Nanobody substitutions against an HTH cro/C1-type domain-containing protein

Target, an HTH cro/C1-type domain-containing protein: MEMYNPPHPGEVIKGLWLKPANISITEAAKALAVSRKTLSKIINGNGSVTPEMAVRLSIALGGSAESWIGHQVTYDLWQIKQYKHELGVNVLKVA

Starting nanobody, numbered sequentially: QVQLVESGGGLVQVGGSLRLSCVVSGSIGRAFDWGWYRQAPGKRREMVADIDFMGLIKYAGSVKGRFTISRDNAKKTSYLQMNNVKPEDTGVYYCRLVDANTYWGQGTQVTVSS

Computed backbone of the complex, before any changes:
């Protein structure tokens, strides 16, 4: 995995689907069979692509569900790693 | 309807290079992943390389550092550059494309000769 500062999957949904097809969030949410609120959170980076959402995105847009989940995890890990030294976690030492 | 066609296979000397191509035709999703797999005689088909719709790449350990997968979305094509080939690389190479469905090509033979 060599992705630096990966985009949130919501940015990818916008760039691959909403903008090129000129589709509103309302129309996209209907196609995904989710509420507009649910999709809007993901688009804005405030919600996560769950396994169920990954399957819905795979059906509607393509890509594998595994890729959609993997990119969410990659984004989340990259964000957390920027402050990992501030988490206050130490190595558990055993004798 | 959706068709994948591999090309570029053939005979290559040990230590040589070969470039495989795969072109997709037909209606596919806006996001799709490419993969390259291979099957040697008497063995299971195995993953060689994968590149997803965001550009995340994975390689089998046996080819890492020697093979490079790439994609050209405008040409609906994936490439597998095979460098420093070994006898163990001999087999039929298949491209794979995943959107909501999984599609396979017919395969192209690569034979590594000493």
């Amino acid at each position: 995995m060599e992705m630096y500062n990966p985009p949130h999957p919501g940015e990818v949904i916008k760039g691959l689907w909403l903008k090129p097809a000129n589709i509103s969030i309302t129309e996209a949410a209907k196609a995904l069979a989710v509420s507009r609120k649910t999709l809007s959170k993901i688009i804005n980076g405030n919600g996560s692509v769950t396994p169920e959402m990954a399957v819905r995105l795979s059906i509607a847009l393509g890509g594998s569900a595994e890729s959609w989940i993997g990119h969410q995890v990659t984004y989340d890990l990259w964000q957390i790693k920027q402050y990992k030294h501030e988490l206050g976690v130490n190595v558990l030492k055993v004798a | 309807q959706v068709q994948l066609v591999e090309s570029g296979g053939g005979l290559v000397q040990v230590g040589g290079s070969l470039r495989l191509s795969c072109v997709v035709s037909g209606s596919i999703g806006r996001a799709f992943d490419w993969g390259w797999y291979r099957q040697a005689p008497g063995k299971r088909r195995e993953m060689v390389a994968d590149i997803d719709f965001m550009g995340l790449i994975k390689y089998a350990g046996s080819v890492k550092g020697r093979f490079t997968i790439s994609r050209d979305n405008a040409k609906k094509t994936s490439y597998l550059q095979m460098n420093n080939v070994k006898p163990e690389d001999t087999g039929v190479y298949y491209c794979r494309l995943v959107d909501a469905n999984t599609y396979w090509g017919q395969g192209t033979q690569v034979t590594v000769s000493s």

Nothing was measured at the bench; all structures and outcomes here are computational predictions.

1. Arg30Glu and Phe32Thr changed the nanobody's CDR1. Arg30 lay against target Trp17 and shared a backbone hydrogen bond with target Leu61, while Phe32 only grazed target Gly63. Predicted binding was essentially unchanged, so the starting design remained the reference, the best design so far. Glu30 kept the backbone bond but left Trp17, and new contacts from binder Asp33 to target Gly63 and binder Met54 to target Pro7 may have compensated.

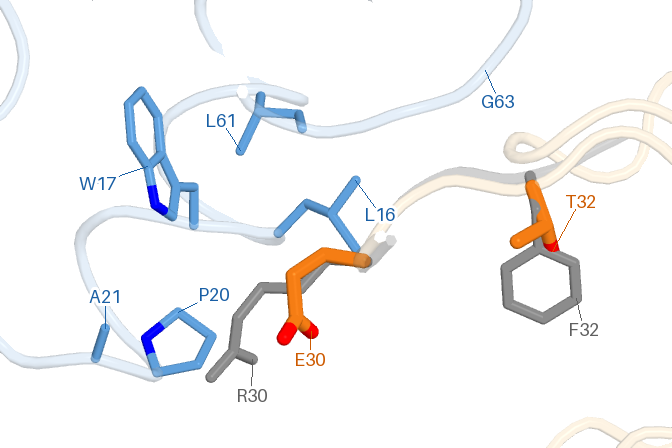
Arg30Glu and Phe32Thr near target Trp17, Leu61 and Gly63, with old side chains gray, new ones orange and target residues blue. Throughout, dashed lines are the polar contacts of just the one model drawn; the text goes by what most predictions agree on, which may be fewer bonds.

2. Phe32Tyr added a hydroxyl to the ring that brushed target Gly63, and Leu56Gln replaced a CDR2 leucine resting on target His71. The variant was neither a better nor a poorer predicted binder and was not kept. Tyr32 stayed peripheral and Gln56 still reached His71, although binder Asp52 lost contact with target Ser67. Both new residues apparently filled much the same roles as the old.

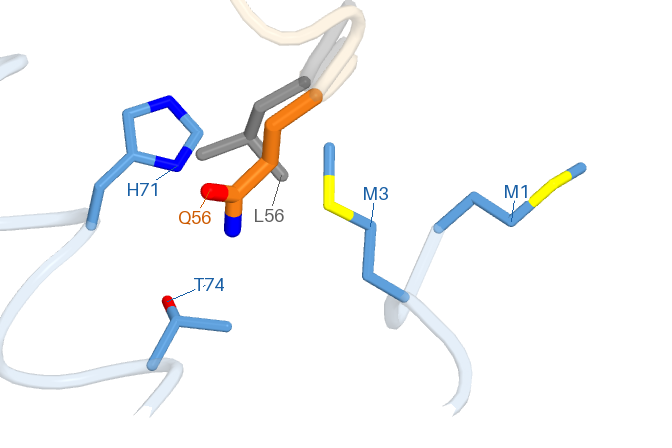
Leu56Gln beside target Met1, Met3 and His71.

3. Leu56Arg and Val98Glu put charges in place of hydrophobic side chains that touched target His71 and, from CDR3, target Ser64. Together they were predicted to impair binding. The nanobody could not be placed reliably on the target, so no contacts explained the loss or showed which charge mattered.

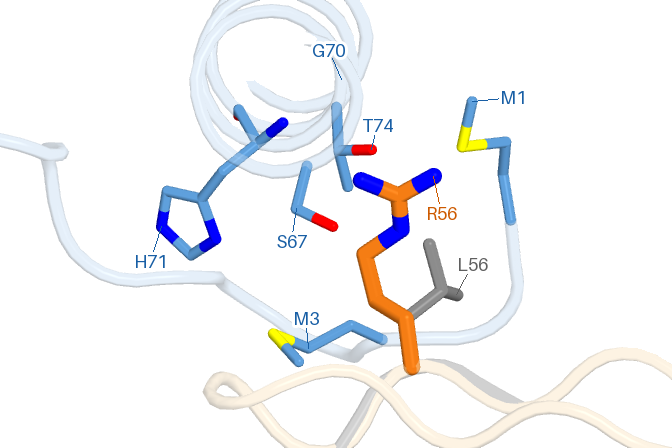
Leu56Arg with target Met1, Met3, Ser67 and His71.

4. Arg30Asn shortened the side chain next to target Trp17, while Asp52Asn neutralized a CDR2 aspartate that touched target Ser67 and hydrogen-bonded to target His71. The result was a poorer predicted binder. No dependable pose emerged. His71 may prefer a carboxylate partner to an amide, but Asp52Asn was not tried alone.

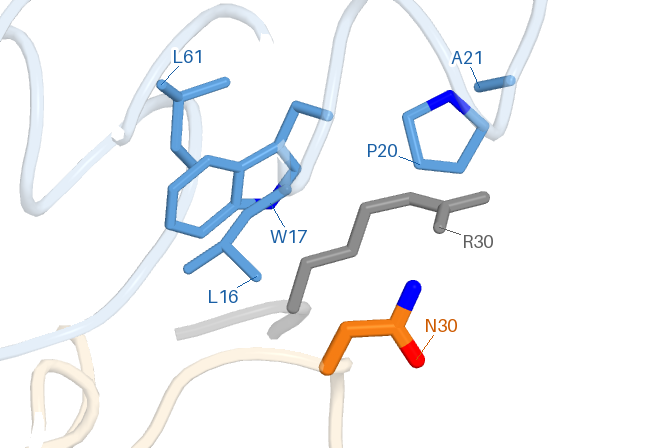
Arg30Asn near target Leu16, Trp17 and Leu61.

5. Arg30Glu, at the contact with target Trp17, was paired with Asp99Gly in CDR3, where the backbone hydrogen-bonded to target Ser58. This combination was predicted to diminish binding, and its placement was uncertain. Since Glu30 had been tolerated in variant 1, suspicion fell on the glycine, which may have made the loop too flexible.

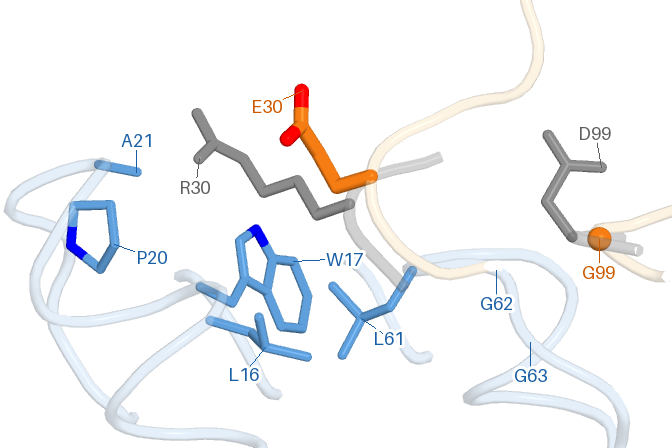
Asp99Gly and Arg30Glu with target Trp17, Leu61, Gly62 and Gly63.

6. Arg30Asn and Asp99Pro altered the same neighbors of target Trp17 and Ser58. Predicted binding held about level, and the reference stayed. Asn30 now hydrogen-bonded to the backbone of target Leu16, the backbones of Pro99 and binder Val98 bonded to that of target Gly63, and binder Met54 reached target Pro7. These gains plausibly offset the original contacts lost at both positions.

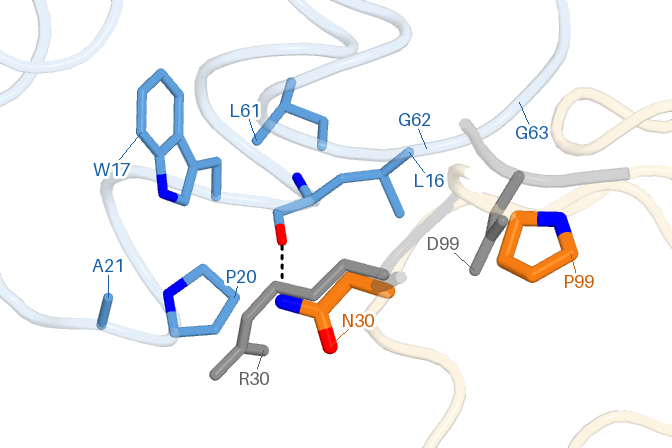
Arg30Asn and Asp99Pro near target Leu16, Trp17 and Gly63.

7. Ala31Phe and Phe32Met changed adjacent CDR1 residues. Ala31 touched target Gly62 and made backbone hydrogen bonds with target Leu61 and Gly63, whereas Phe32 hardly met the target. The pair was predicted to improve binding and became the reference. Phe31 kept the alanine's interactions and set its ring against target Leu16, Leu61 and Trp68, while Met32 stayed marginal. Binder Arg30 also gained a hydrogen bond to the Leu16 backbone, binder Asp33 a contact with Gly63, and the backbone of binder Ala100 a bond to target Ser58. Covering the hydrophobic patch was the likeliest benefit, though neither substitution was isolated.

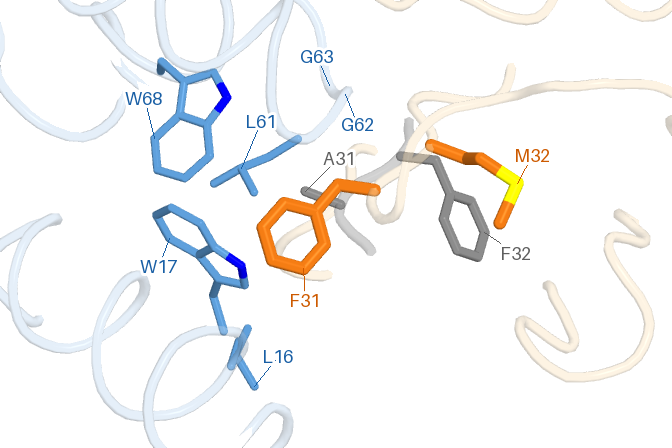
Ala31Phe and Phe32Met with target Leu16, Leu61, Gly63 and Trp68.

8. Phe53Tyr and Leu56His were made on this new reference, where Phe53 sat against target Gly63, Ser67 and Trp68, and Leu56 against target Met1 and His71. The variant was a far poorer predicted binder and gave no trustworthy complex. Burying a tyrosine hydroxyl without a partner could have been costly, although the histidine may have contributed.

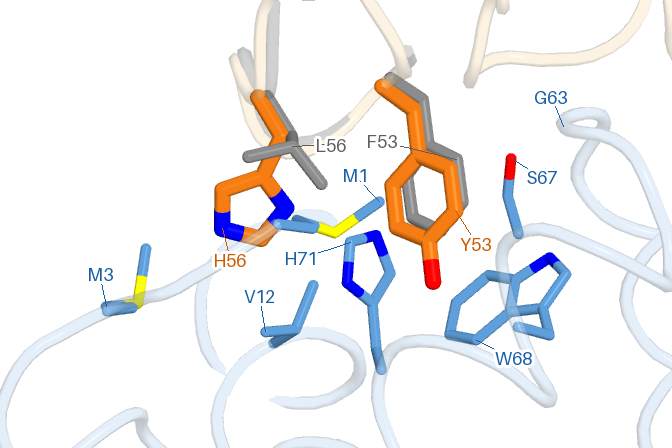
Phe53Tyr and Leu56His among target Met1, Ser67, Trp68 and His71.

9. Asp52Glu lengthened the acid bonded to target His71, and Phe53Leu removed the ring beside target Gly63, Ser67 and Trp68. They were predicted to impair binding severely. With no reliable pose to inspect, one possible reading was that this part of CDR2 needed the short reach of aspartate, the flat face of phenylalanine, or both.

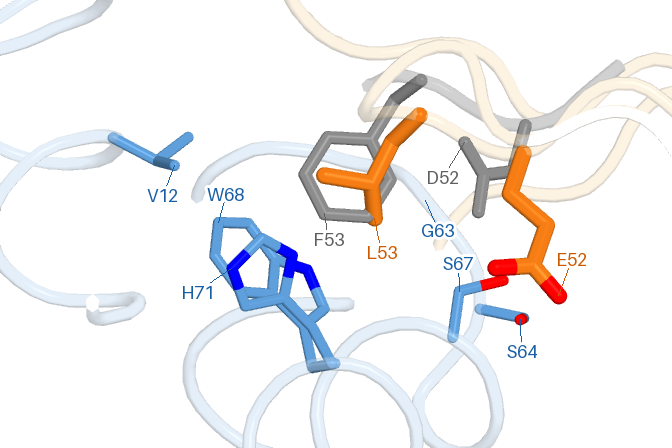
Asp52Glu and Phe53Leu near target Ser67, Trp68 and His71.

10. Met54Thr shortened a CDR2 side chain touching target Val12 and His71. Ala100Phe enlarged a CDR3 residue that contacted target Ile59 and bonded through its backbone to target Ser58. A much poorer predicted binder resulted, with no settled position on the target. Threonine may have been too short and polar to replace methionine, but this variant alone could not separate the substitutions.

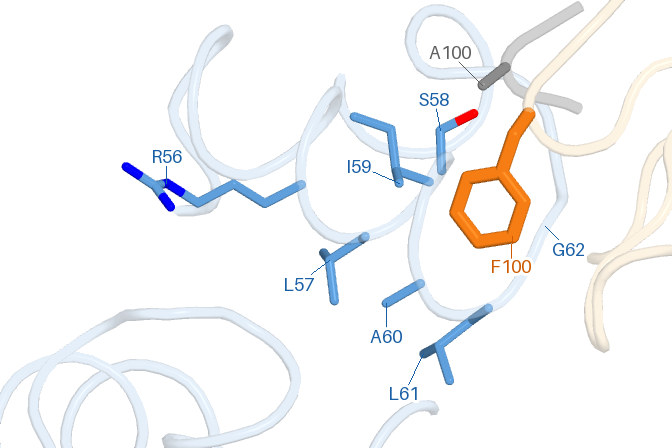
Ala100Phe laid onto the earlier design's pose, near target Ser58 and Ile59.

11. Met32Ile introduced a branched side chain where methionine skimmed target Gly63, and Asp52Phe put a ring in place of the hydrogen-bonding partner of target His71. The substitutions were predicted to diminish binding sharply, and the binding mode was unresolved. Position 32 had accepted several residues, so the likelier cause was Phe52, which is bulky and cannot make the aspartate's hydrogen bond.

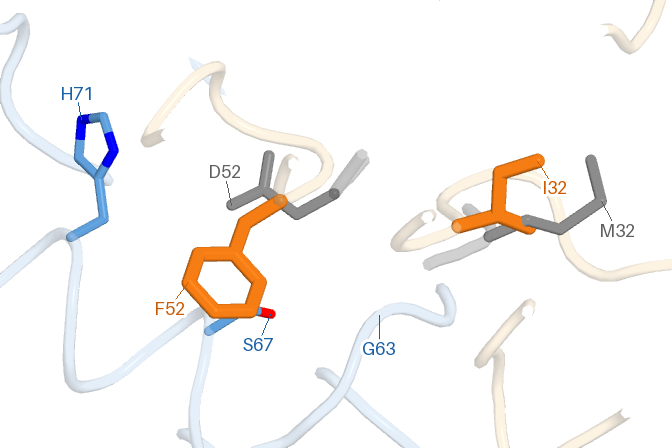
Asp52Phe and Met32Ile with target Gly63, Ser67 and His71.

12. Gly29Arg added a side chain where CDR1 only brushed target Leu61 and Gly62, and Ala100Phe again replaced the alanine next to target Ser58 and Ile59. This variant was predicted to boost binding and was carried forward as the reference. Arg29 hydrogen-bonded to the Ile59 backbone and lay along Ile59, Leu61 and Gly62. Phe100 covered Ser58 and Ile59 and made a backbone bond with target Gly63. The added contact seemingly outweighed the loss of binder Arg30's bond to target Leu16 and binder Asp99's contacts with Ser58 and Gly62. Because Phe100 fitted here, Met54Thr became the main suspect in variant 10.

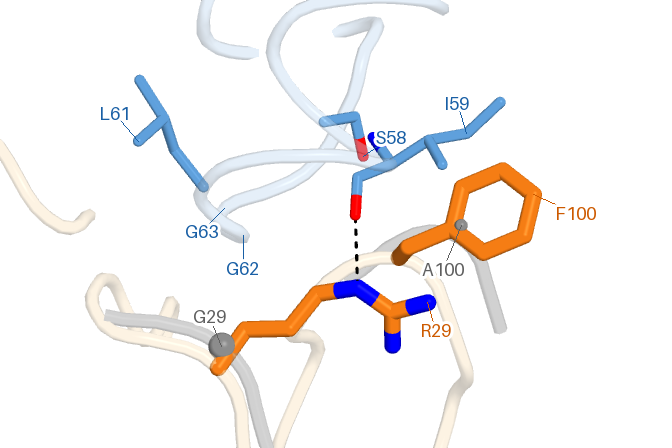
Gly29Arg and Ala100Phe around target Ser58, Ile59, Leu61 and Gly62.

13. Arg29Asn shortened the arginine lying along target Ile59, Leu61 and Gly62. Asp33Tyr replaced a CDR1 aspartate that touched target Gly63 and hydrogen-bonded to target Ser67 and to the side chain and backbone of target Ser64. The variant was a far poorer predicted binder, without a credible pose. A compact carboxylate suits clustered hydroxyl and backbone donors, and tyrosine probably could not reproduce that network, though losing Arg29 may also have counted.

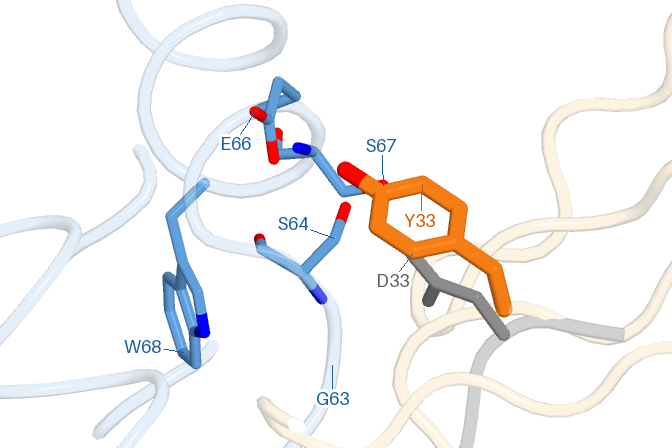
Asp33Tyr laid onto the earlier design's pose, near target Gly63, Ser64 and Ser67.

14. Asp33Glu extended the acid bonded to target Ser64 and Ser67, and Phe53Arg replaced the ring against target Gly63, Ser67 and Trp68. Together they were predicted to impair binding greatly. No contacts could be assigned with confidence. The longer acid may have overshot the serines, and a charged arginine may have been ill suited to the space beside Trp68.

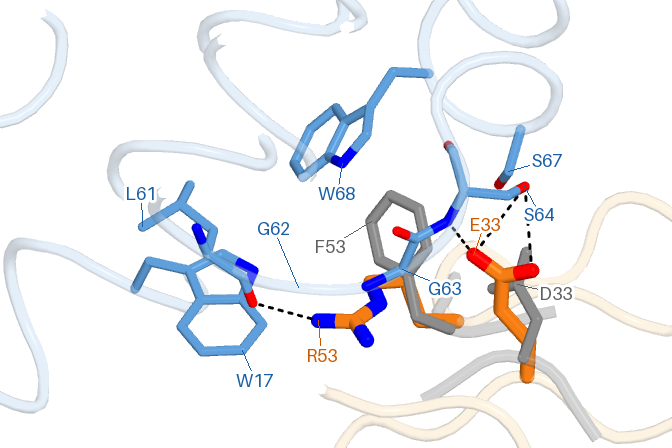
Asp33Glu and Phe53Arg with target Ser64, Ser67 and Trp68.

15. Phe31Tyr added a hydroxyl to the ring among target Leu16, Leu61 and Trp68, while Asp99Glu lengthened a residue now only grazing target Ser58, Gly62 and Gly63. The pair was predicted to diminish binding strongly. Tyr31 hydrogen-bonded to the backbones of target Leu16 and Trp17 but lost Trp68, and Glu99 remained peripheral. Binder Arg30 also left Trp17, and binder Phe100 lost its bond to Gly63. Satisfying the hydroxyl may have pulled the ring out of position, a reminder that extra hydrogen bonds need not help.

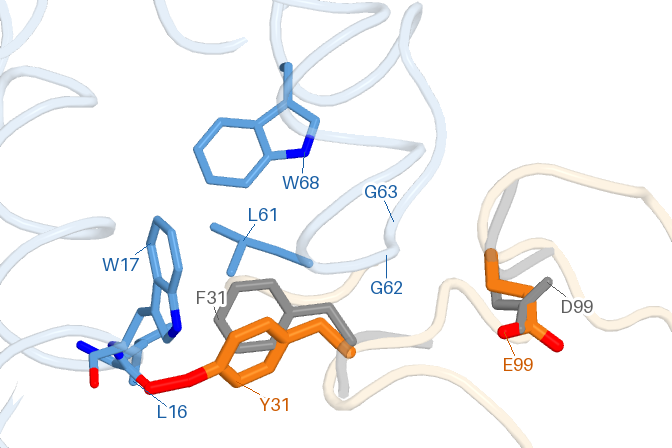
Phe31Tyr and Asp99Glu near target Leu16, Trp17, Gly63 and Trp68.

16. Arg30Val changed the residue lying on target Trp17, and Leu56Asp changed the leucine touching target Met1, Met3 and His71. This was a poorer predicted binder, so the reference stood. Val30 kept the backbone bond to target Leu61 but lost Trp17, and Asp56 scarcely reached the target. Losing Trp17 had been tolerated in variants 1 and 6, which pointed to the short, charged aspartate as a poor match for the methionines.

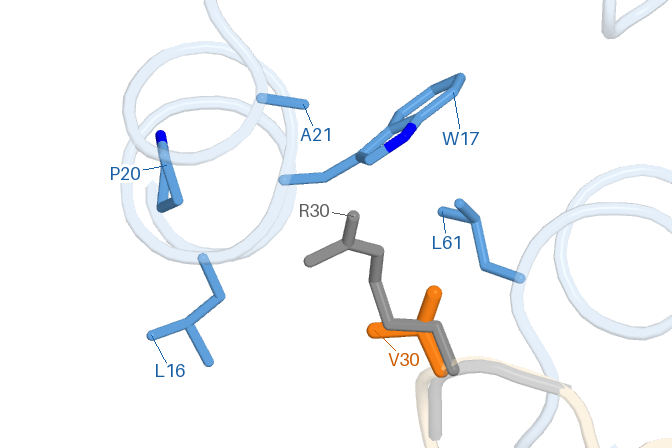
Arg30Val beside target Leu16, Trp17 and Leu61.

The best design overall was variant 12, carrying Gly29Arg, Ala31Phe, Phe32Met and Ala100Phe. It was a far better predicted binder than the start, and its interface was modelled with moderate confidence.

Final sequence: QVQLVESGGGLVQVGGSLRLSCVVSGSIRRFMDWGWYRQAPGKRREMVADIDFMGLIKYAGSVKGRFTISRDNAKKTSYLQMNNVKPEDTGVYYCRLVDFNTYWGQGTQVTVSS

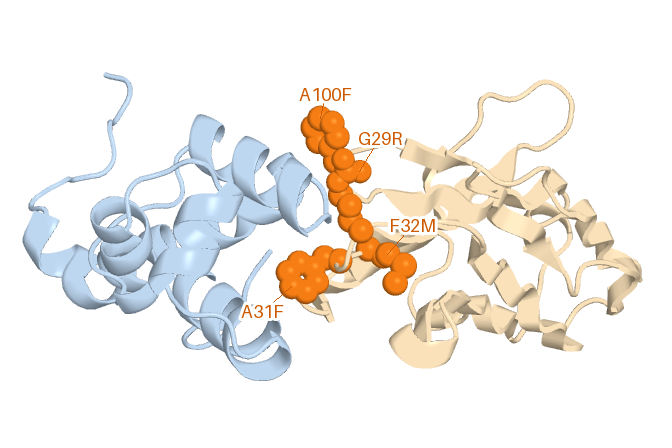
The final complex, with the target pale blue, the nanobody pale orange and the side chains that differ from the start as orange spheres.

For this target, the predictions favored backbone hydrogen bonds from binder positions 30, 31 and 100 to target Leu61 and Gly63, surrounded by large side chains. These were phenylalanine at 31 against target Leu16, Leu61 and Trp68, phenylalanine at 100 over target Ser58 and Ile59, and arginine at 29 reaching the Ile59 backbone. They also favored keeping short acids at binder 33 and 52, facing target Ser64, Ser67 and His71, and a hydrophobic CDR2 surface of Phe53, Met54 and Leu56. Binder positions 30 and 32 appeared more permissive, and glutamine was tolerated at 56.

The predictions disfavored variants with tyrosine at binder 31 or 53, leucine or arginine at 53, replacements for Asp33 or Asp52, threonine at 54, histidine or a charge at 56, and glycine or glutamate at 99. Because every substitution was made alongside another, these preferences for individual positions remain inferences.